An aspartate juts from a loop of the target, a CDGSH-type iron-binding zinc finger protein, near a short helix and strands bearing hydrophobic side chains. The binder is a nanobody directed at this surface. All structures and binding effects here are computed, not measured.

Target sequence: MTAVEDTASHKKASIQISKNGPYIVKNIDNLINSDGVFLTTSIVMALCRCGGSDNKPFCDGTHIAINFKDDEI

Starting nanobody: QVQLQESGGGLVQPGGSLRLSCAASGFTFANYAMSWVRQAPGEGREWVSTIKSKDGRPYYADSVKGRFTIARDNVKNTLYLLMDSLKSDDTAVYYCARWSPYGDDGFYWGQGTQVTVSS

In silico complex, binder last:
Amino acid sequence: MTAVEDTASHKKASIQISKNGPYIVKNIDNLINSDGVFLTTSIVMALCRCGGSDNKPFCDGTHIAINFKDDEI
Amino acid sequence: QVQLQESGGGLVQPGGSLRLSCAASGFTFANYAMSWVRQAPGEGREWVSTIKSKDGRPYYADSVKGRFTIARDNVKNTLYLLMDSLKSDDTAVYYCARWSPYGDDGFYWGQGTQVTVSS
Repeated sequence: MTAVEDTASHKKASIQISKNGPYIVKNIDNLINSDGVFLTTSIVMALCRCGGSDNKPFCDGTHIAINFKDDEI
Repeated sequence: QVQLQESGGGLVQPGGSLRLSCAASGFTFANYAMSWVRQAPGEGREWVSTIKSKDGRPYYADSVKGRFTIARDNVKNTLYLLMDSLKSDDTAVYYCARWSPYGDDGFYWGQGTQVTVSS
């Protein structure tokens, strides 16, 4: 109801799960680490899903090397 | 702007060796795993090797294990592929690649360097 205007007037926030890869996060700028610190964000960013990144929470491409695969169901 | 420039390709006999280099600029090289990908004539691209950014752990396709060595120099922003015991089916264009969030299987790519293994 009231959230419709904010959604319509701003670029829509989304999280897309890439196939066998990171979470693709769009239009979210409140990324806060476990110590409560706001991290630098971008309009499109990729967050580690495979657990192997050397630059967590951000994807660094490790999912390719370890052949990370989506679960079946 | 991300730029990747490969060099070191050439013609070599079976059993020979080559060292490929890739000069990287336009991004913080030390923050990314870096990859080599190759494409033989008339075929799709085949992942060859990836090296992690901080711990430097290498990963290899089964087809090249024991023969190829990936390395990186984070001071010089340079990626290497040392290829030993080359075979005719290693003939391909070799691309330096960095993973990119733009696209499902996206990479930033170099122009490629030709490796030809032929007697």

Numbering is sequential along each chain, not by an antibody scheme. Each candidate is made from and compared with the baseline, the best design so far.

The first candidate has asparagine in place of Ala33 in CDR1 and aspartate in place of Tyr59 in CDR2. Ala33 shares a backbone hydrogen bond with target Asp60, and Tyr59 rests on the target helix at Ala65 and Ile66. According to the structural model, the pair greatly decreases binding and is dropped. No reliable pose emerges, but a charge probably suits that hydrophobic patch poorly.

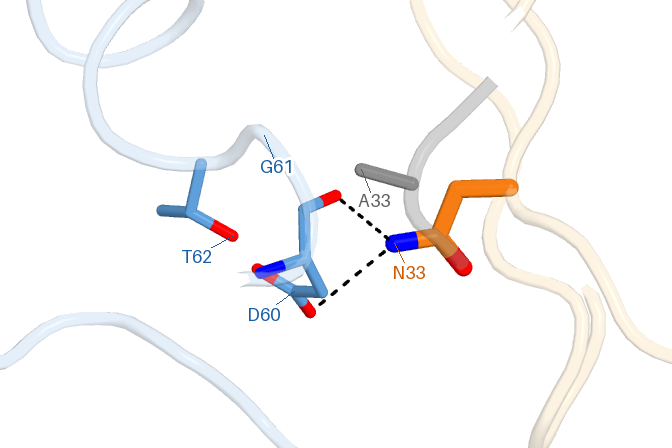
Asparagine (orange) in place of Ala33 (gray), with target Asp60, Gly61 and Thr62 (blue). Dashes in these pictures mark polar contacts in a single prediction; the text counts only contacts that most of the models share.

Serine in place of Ala33 changes only that partner of target Asp60. Following this mutation, the binder is predicted to bind more weakly, so alanine stays. The pose is uncertain, but the position may tolerate little added size or polarity.

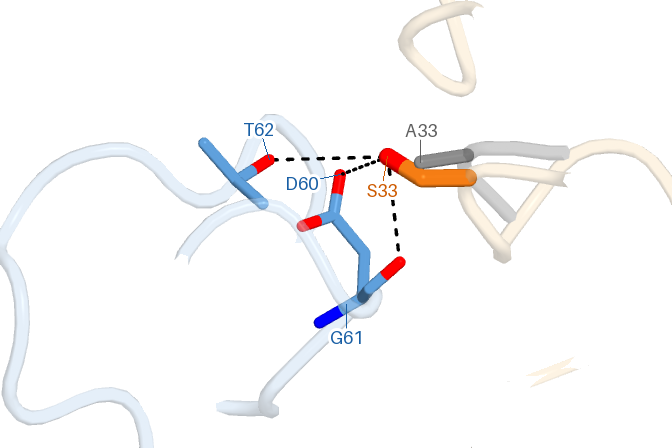
Serine in place of Ala33, with target Asp60, Gly61 and Thr62.

Next come phenylalanine in place of Ser53, which grazes target Asp54 and Asp60 from CDR2, and tryptophan in place of the helix-facing Tyr59. After these mutations, the binder is expected to bind far more loosely, and the baseline stands. Bulkier rings may crowd the interface, though no dependable structure confirms it.

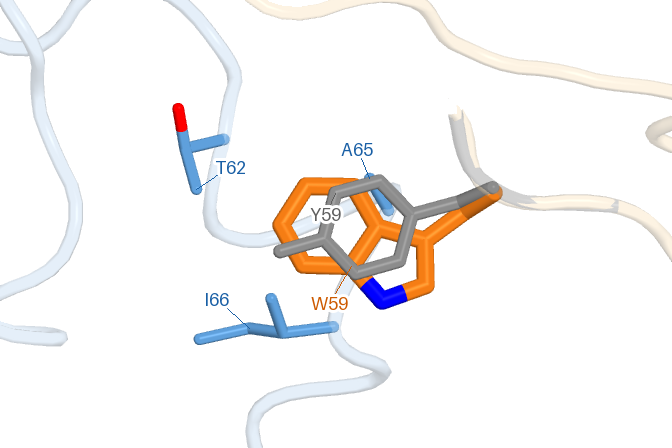
Tryptophan in place of Tyr59, overlaid on the earlier pose, with target Ala65 and Ile66.

In CDR1, phenylalanine goes in place of Asn31, which lies against target Asn55, and leucine in place of Tyr32, which brushes target Asp60. In the model, binding is essentially unaffected, and neither is kept. Leucine sits closer against Asp60 while phenylalanine only skims Asn55 and Asp60, so gain and loss may cancel.

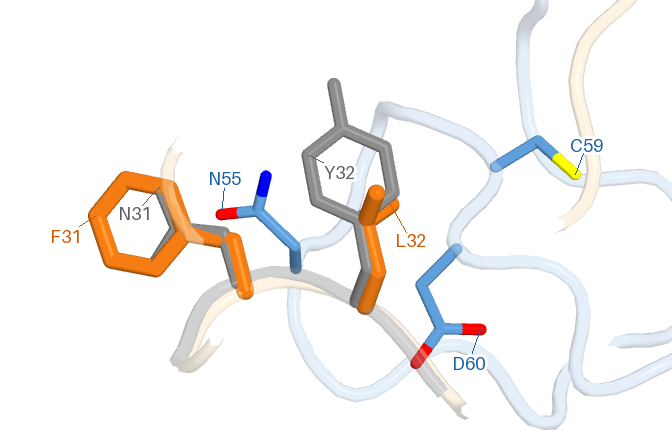
Phenylalanine and leucine in place of Asn31 and Tyr32, with target Asn55 and Asp60.

Proline in place of Tyr32 alters the same light contact with target Asp60. Weaker binding is predicted, so tyrosine remains. The pose is unresolved; proline's rigid backbone may distort CDR1.

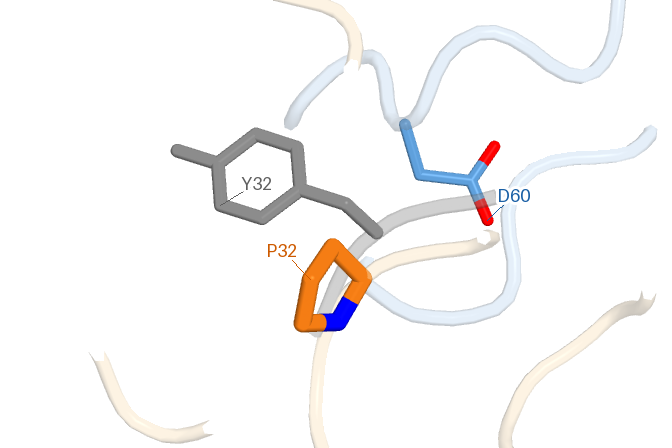
Proline in place of Tyr32, with target Asp60.

In CDR3, tryptophan goes in place of Pro101, which scarcely reaches target Ile24 and Ala46, and phenylalanine in place of Tyr102, which leans on target Val44. The binder is predicted to bind tighter, and this becomes the baseline. Trp101 covers target Gln16, Ser18 and Ile24, while Phe102 keeps the Val44 contact. Broader packing plausibly helps, although neither mutation is tested alone.

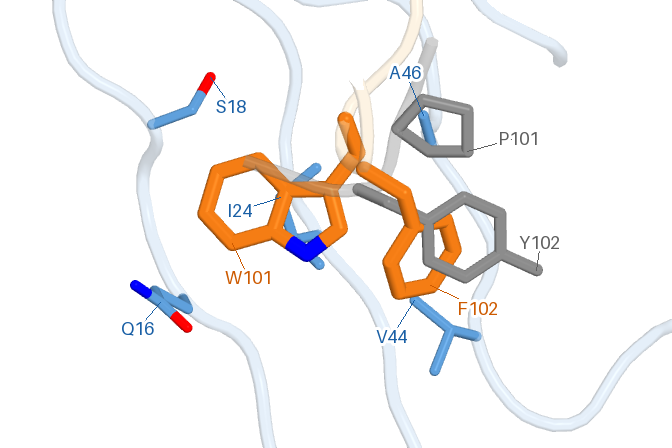
Tryptophan and phenylalanine in place of Pro101 and Tyr102, with target Gln16, Ser18, Ile24 and Val44.

Another candidate puts asparagine in place of Ser53, beside target Asp54 and Asp60, and alanine in place of Trp101, over target Gln16, Ser18 and Ile24. According to the model, binding decreases, and the baseline holds. Asn53 settles against Asp54, but Ala101 only grazes Ile24. Losing the ring's packing with nothing to replace it may be the cost.

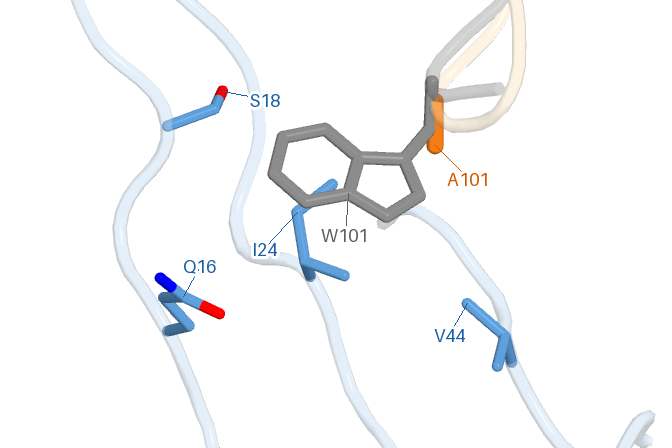
Alanine in place of Trp101, with target Gln16, Ser18 and Ile24.

Asparagine in place of Ser53, by those same aspartates, is then paired with tyrosine in place of Gly103, a CDR3 residue without lasting target contact. This binder is expected to bind more weakly and is set aside. Its placement is uncertain, but CDR3 may need glycine's flexibility.

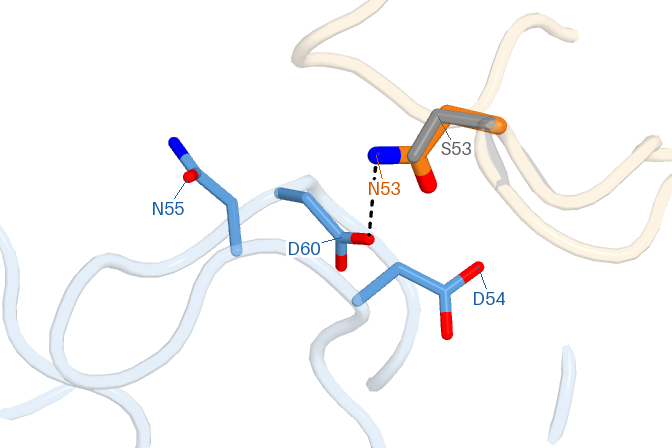
Asparagine in place of Ser53, with target Asp54, Asn55 and Asp60.

Tyrosine in place of the lightly engaged Ser53 accompanies leucine in place of Tyr59, which covers target Ala65 and Ile66. After these mutations, computed binding is far looser, and both are discarded. No trustworthy pose explains this, though the shape of Tyr59 may fit the helix especially well.

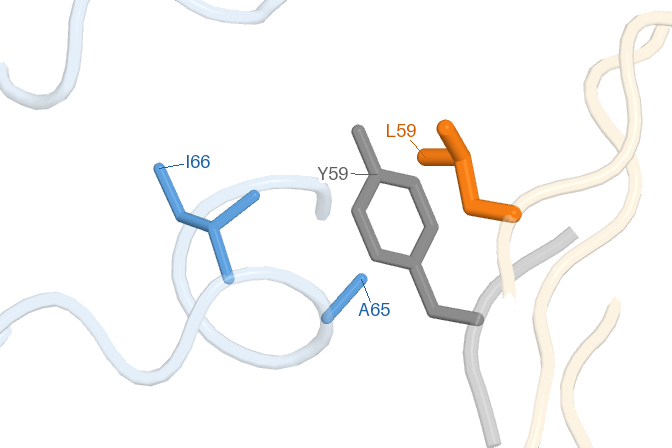
Leucine in place of Tyr59, with target Ala65 and Ile66.

Histidine goes in place of CDR2's Lys54, whose backbone hydrogen-bonds to target Asp54, and leucine in place of Trp101, on target Gln16, Ser18 and Ile24. Modelled binding decreases, leaving the baseline unchanged. His54 preserves lysine's contacts, while Leu101 meets target Ile24, Val44 and Ala46, perhaps a poor exchange for tryptophan's broad face.

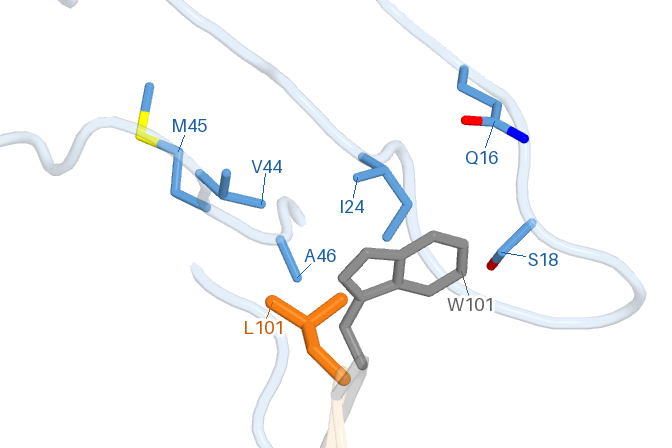
Leucine in place of Trp101, with target Ile24, Val44 and Ala46.

Asparagine in place of Lys52 comes with lysine in place of its lightly engaged CDR2 neighbor Ser53. Lys52 forms a salt bridge with target Asp54, hydrogen-bonds to the backbone of target Gly52 and touches target Thr62. Following these mutations, predicted binding is much weaker, and neither stays. The pose is unreliable, but a positive charge one position along apparently cannot substitute.

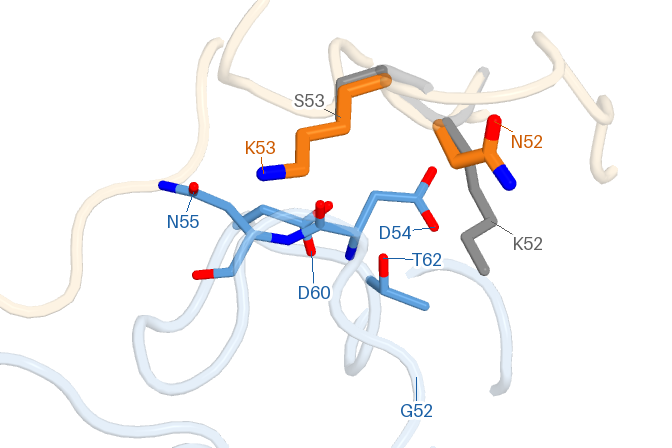
Asparagine and lysine in place of Lys52 and Ser53, overlaid on the earlier pose, with target Gly52, Asp54 and Thr62.

Next are tyrosine in place of Trp99 and glycine in place of Trp101. Trp99 nestles among target Pro22, Ala46, Cys59, Gly61, His63 and Ile64, hydrogen-bonding to His63, while Trp101 covers the patch around target Ile24. The binder is predicted to bind more loosely, so both tryptophans remain. Without a firm pose, lost CDR3 packing is only a plausible explanation.

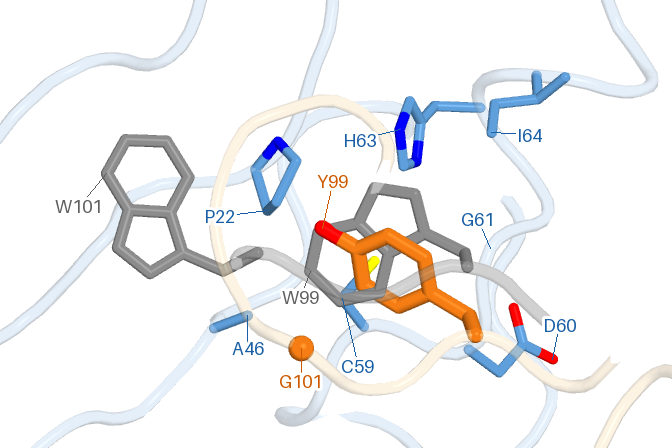
Tyrosine and glycine in place of Trp99 and Trp101, with target Cys59, His63 and Ile64.

Alanine in place of Trp101, on that Ile24 patch, now joins tyrosine in place of Asp105, a CDR3 residue with no consistent target partner. According to the structural model, the pair increases binding, giving a new baseline. The binder shifts: Tyr105 covers target Ile24, Val44 and Ala46, while Ala101 touches target Phe58 and shares a backbone hydrogen bond with Ala46. Lys52 gains a salt bridge to target Asp60 and a hydrogen bond to target Thr62, as CDR1 gives up contacts with Asn55 and Asp60. Alanine featured in an earlier decline, so its value probably depends on tyrosine taking over the hydrophobic patch.

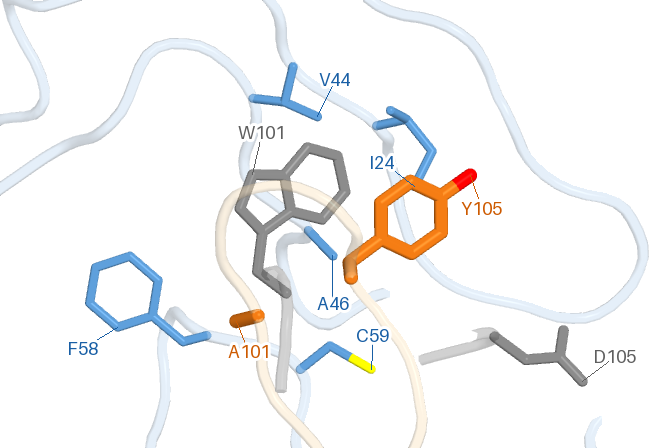
Alanine and tyrosine in place of Trp101 and Asp105, the old binder overlaid on the new pose, with target Ile24, Val44, Ala46 and Phe58.

Tyrosine goes in place of Phe102, now against target Ser42, Met45 and Phe58, and arginine in place of Tyr105, on the target's strands. Following this, the binder is predicted to bind far more weakly, and the baseline stays. The pose moves: Tyr102 hydrogen-bonds to the backbone of target Val44, Arg105 finds no stable partner, and Lys52 loses its bridge to target Asp60. Charged arginine seems ill suited to the hydrophobic patch.

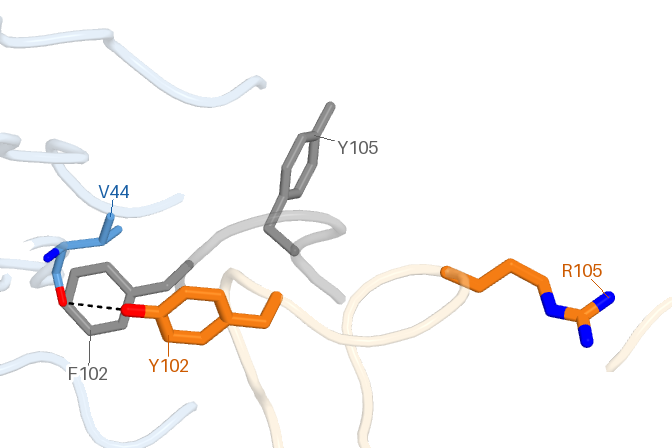
Tyrosine and arginine in place of Phe102 and Tyr105, the old binder overlaid on the new pose, with target Val44.

Asparagine in place of Lys52, which bridges target Asp54 and Asp60, accompanies methionine in place of Tyr105, on target Ile24, Val44 and Ala46. The binder is expected to bind much more loosely and is dropped. No clear pose results, but losing both salt bridges and aromatic packing could explain it.

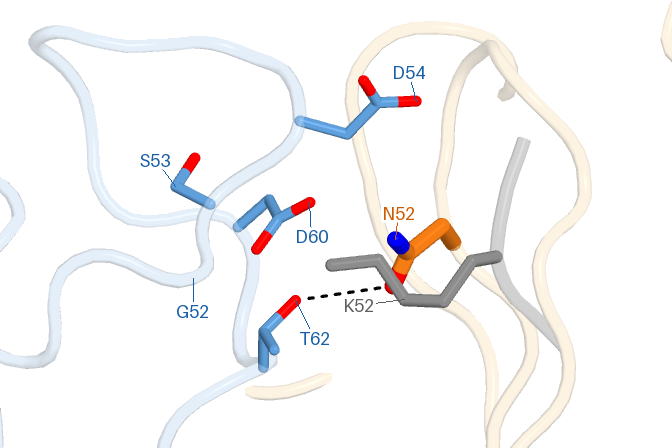
Asparagine in place of Lys52, with target Gly52, Asp54, Asp60 and Thr62.

Tyrosine goes in place of Ser53, now hydrogen-bonded to target Asp54, and serine in place of Phe102, on target Ser42, Met45 and Phe58. In the model, binding decreases, and neither is retained. Tyr53 still engages Asp54, but Ser102 makes only glancing contacts, suggesting that the missing ring matters.

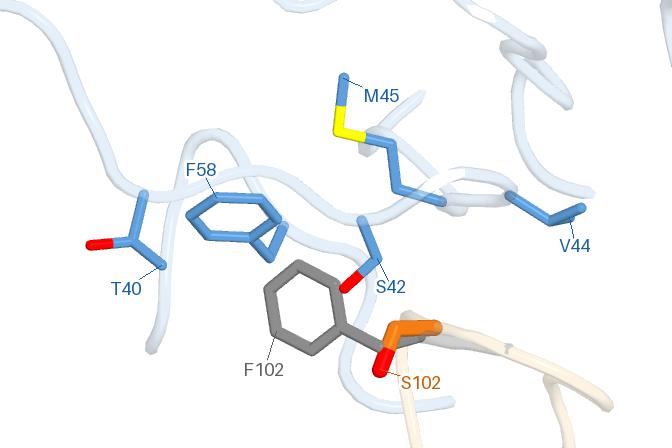
Serine in place of Phe102, with target Ser42, Met45 and Phe58.

Asparagine in place of Ser53, that hydrogen-bonding partner of target Asp54, is now tried alone. Following this mutation, the binder is predicted to bind more strongly and becomes the baseline. Asn53 keeps the backbone bond and trades serine's side-chain bond for packing against Asp54. A snugger fit may help, though the contacts do not clearly explain the gain.

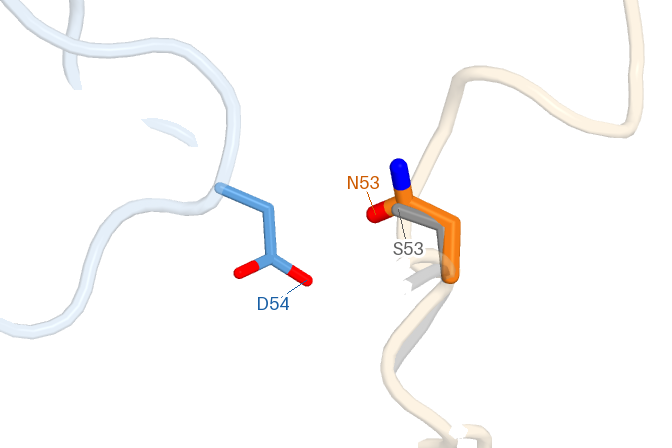
Asparagine in place of Ser53, with target Asp54.

This candidate is the best overall, carrying Asn53, Ala101, Phe102 and Tyr105. It is predicted to bind far better than the starting nanobody, with moderate confidence in the modelled interface.

Final nanobody: QVQLQESGGGLVQPGGSLRLSCAASGFTFANYAMSWVRQAPGEGREWVSTIKNKDGRPYYADSVKGRFTIARDNVKNTLYLLMDSLKSDDTAVYYCARWSAFGDYGFYWGQGTQVTVSS

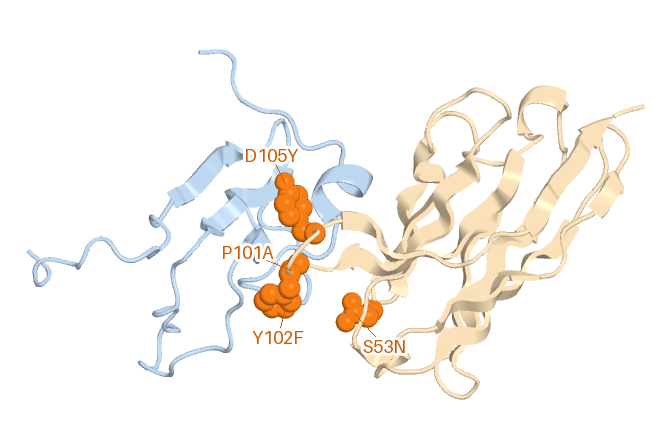
The final complex, with the target pale blue, the binder pale orange and side chains that differ from the start as orange spheres.

The predictions favor a binder that answers the target's acidic loops with positive charge: Lys52 bridges target Asp54 and Asp60, supported by backbone bonds from binder Asn53 and Lys54. Around the target helix, they favor the binder's aromatic Trp47, Tyr59, Trp99 and Phe107. Along the target strands, they favor rings at binder positions 102 and 105, with small Ala101 and Gly103 pairing backbones with target Ala46 and Val44. They disfavor proline at 32 and polar side chains at 33. On evidence from paired mutations only, they also argue against replacing Lys52, Tyr59 or Trp99, adding bulk at 103, or giving up the rings at 102 and 105.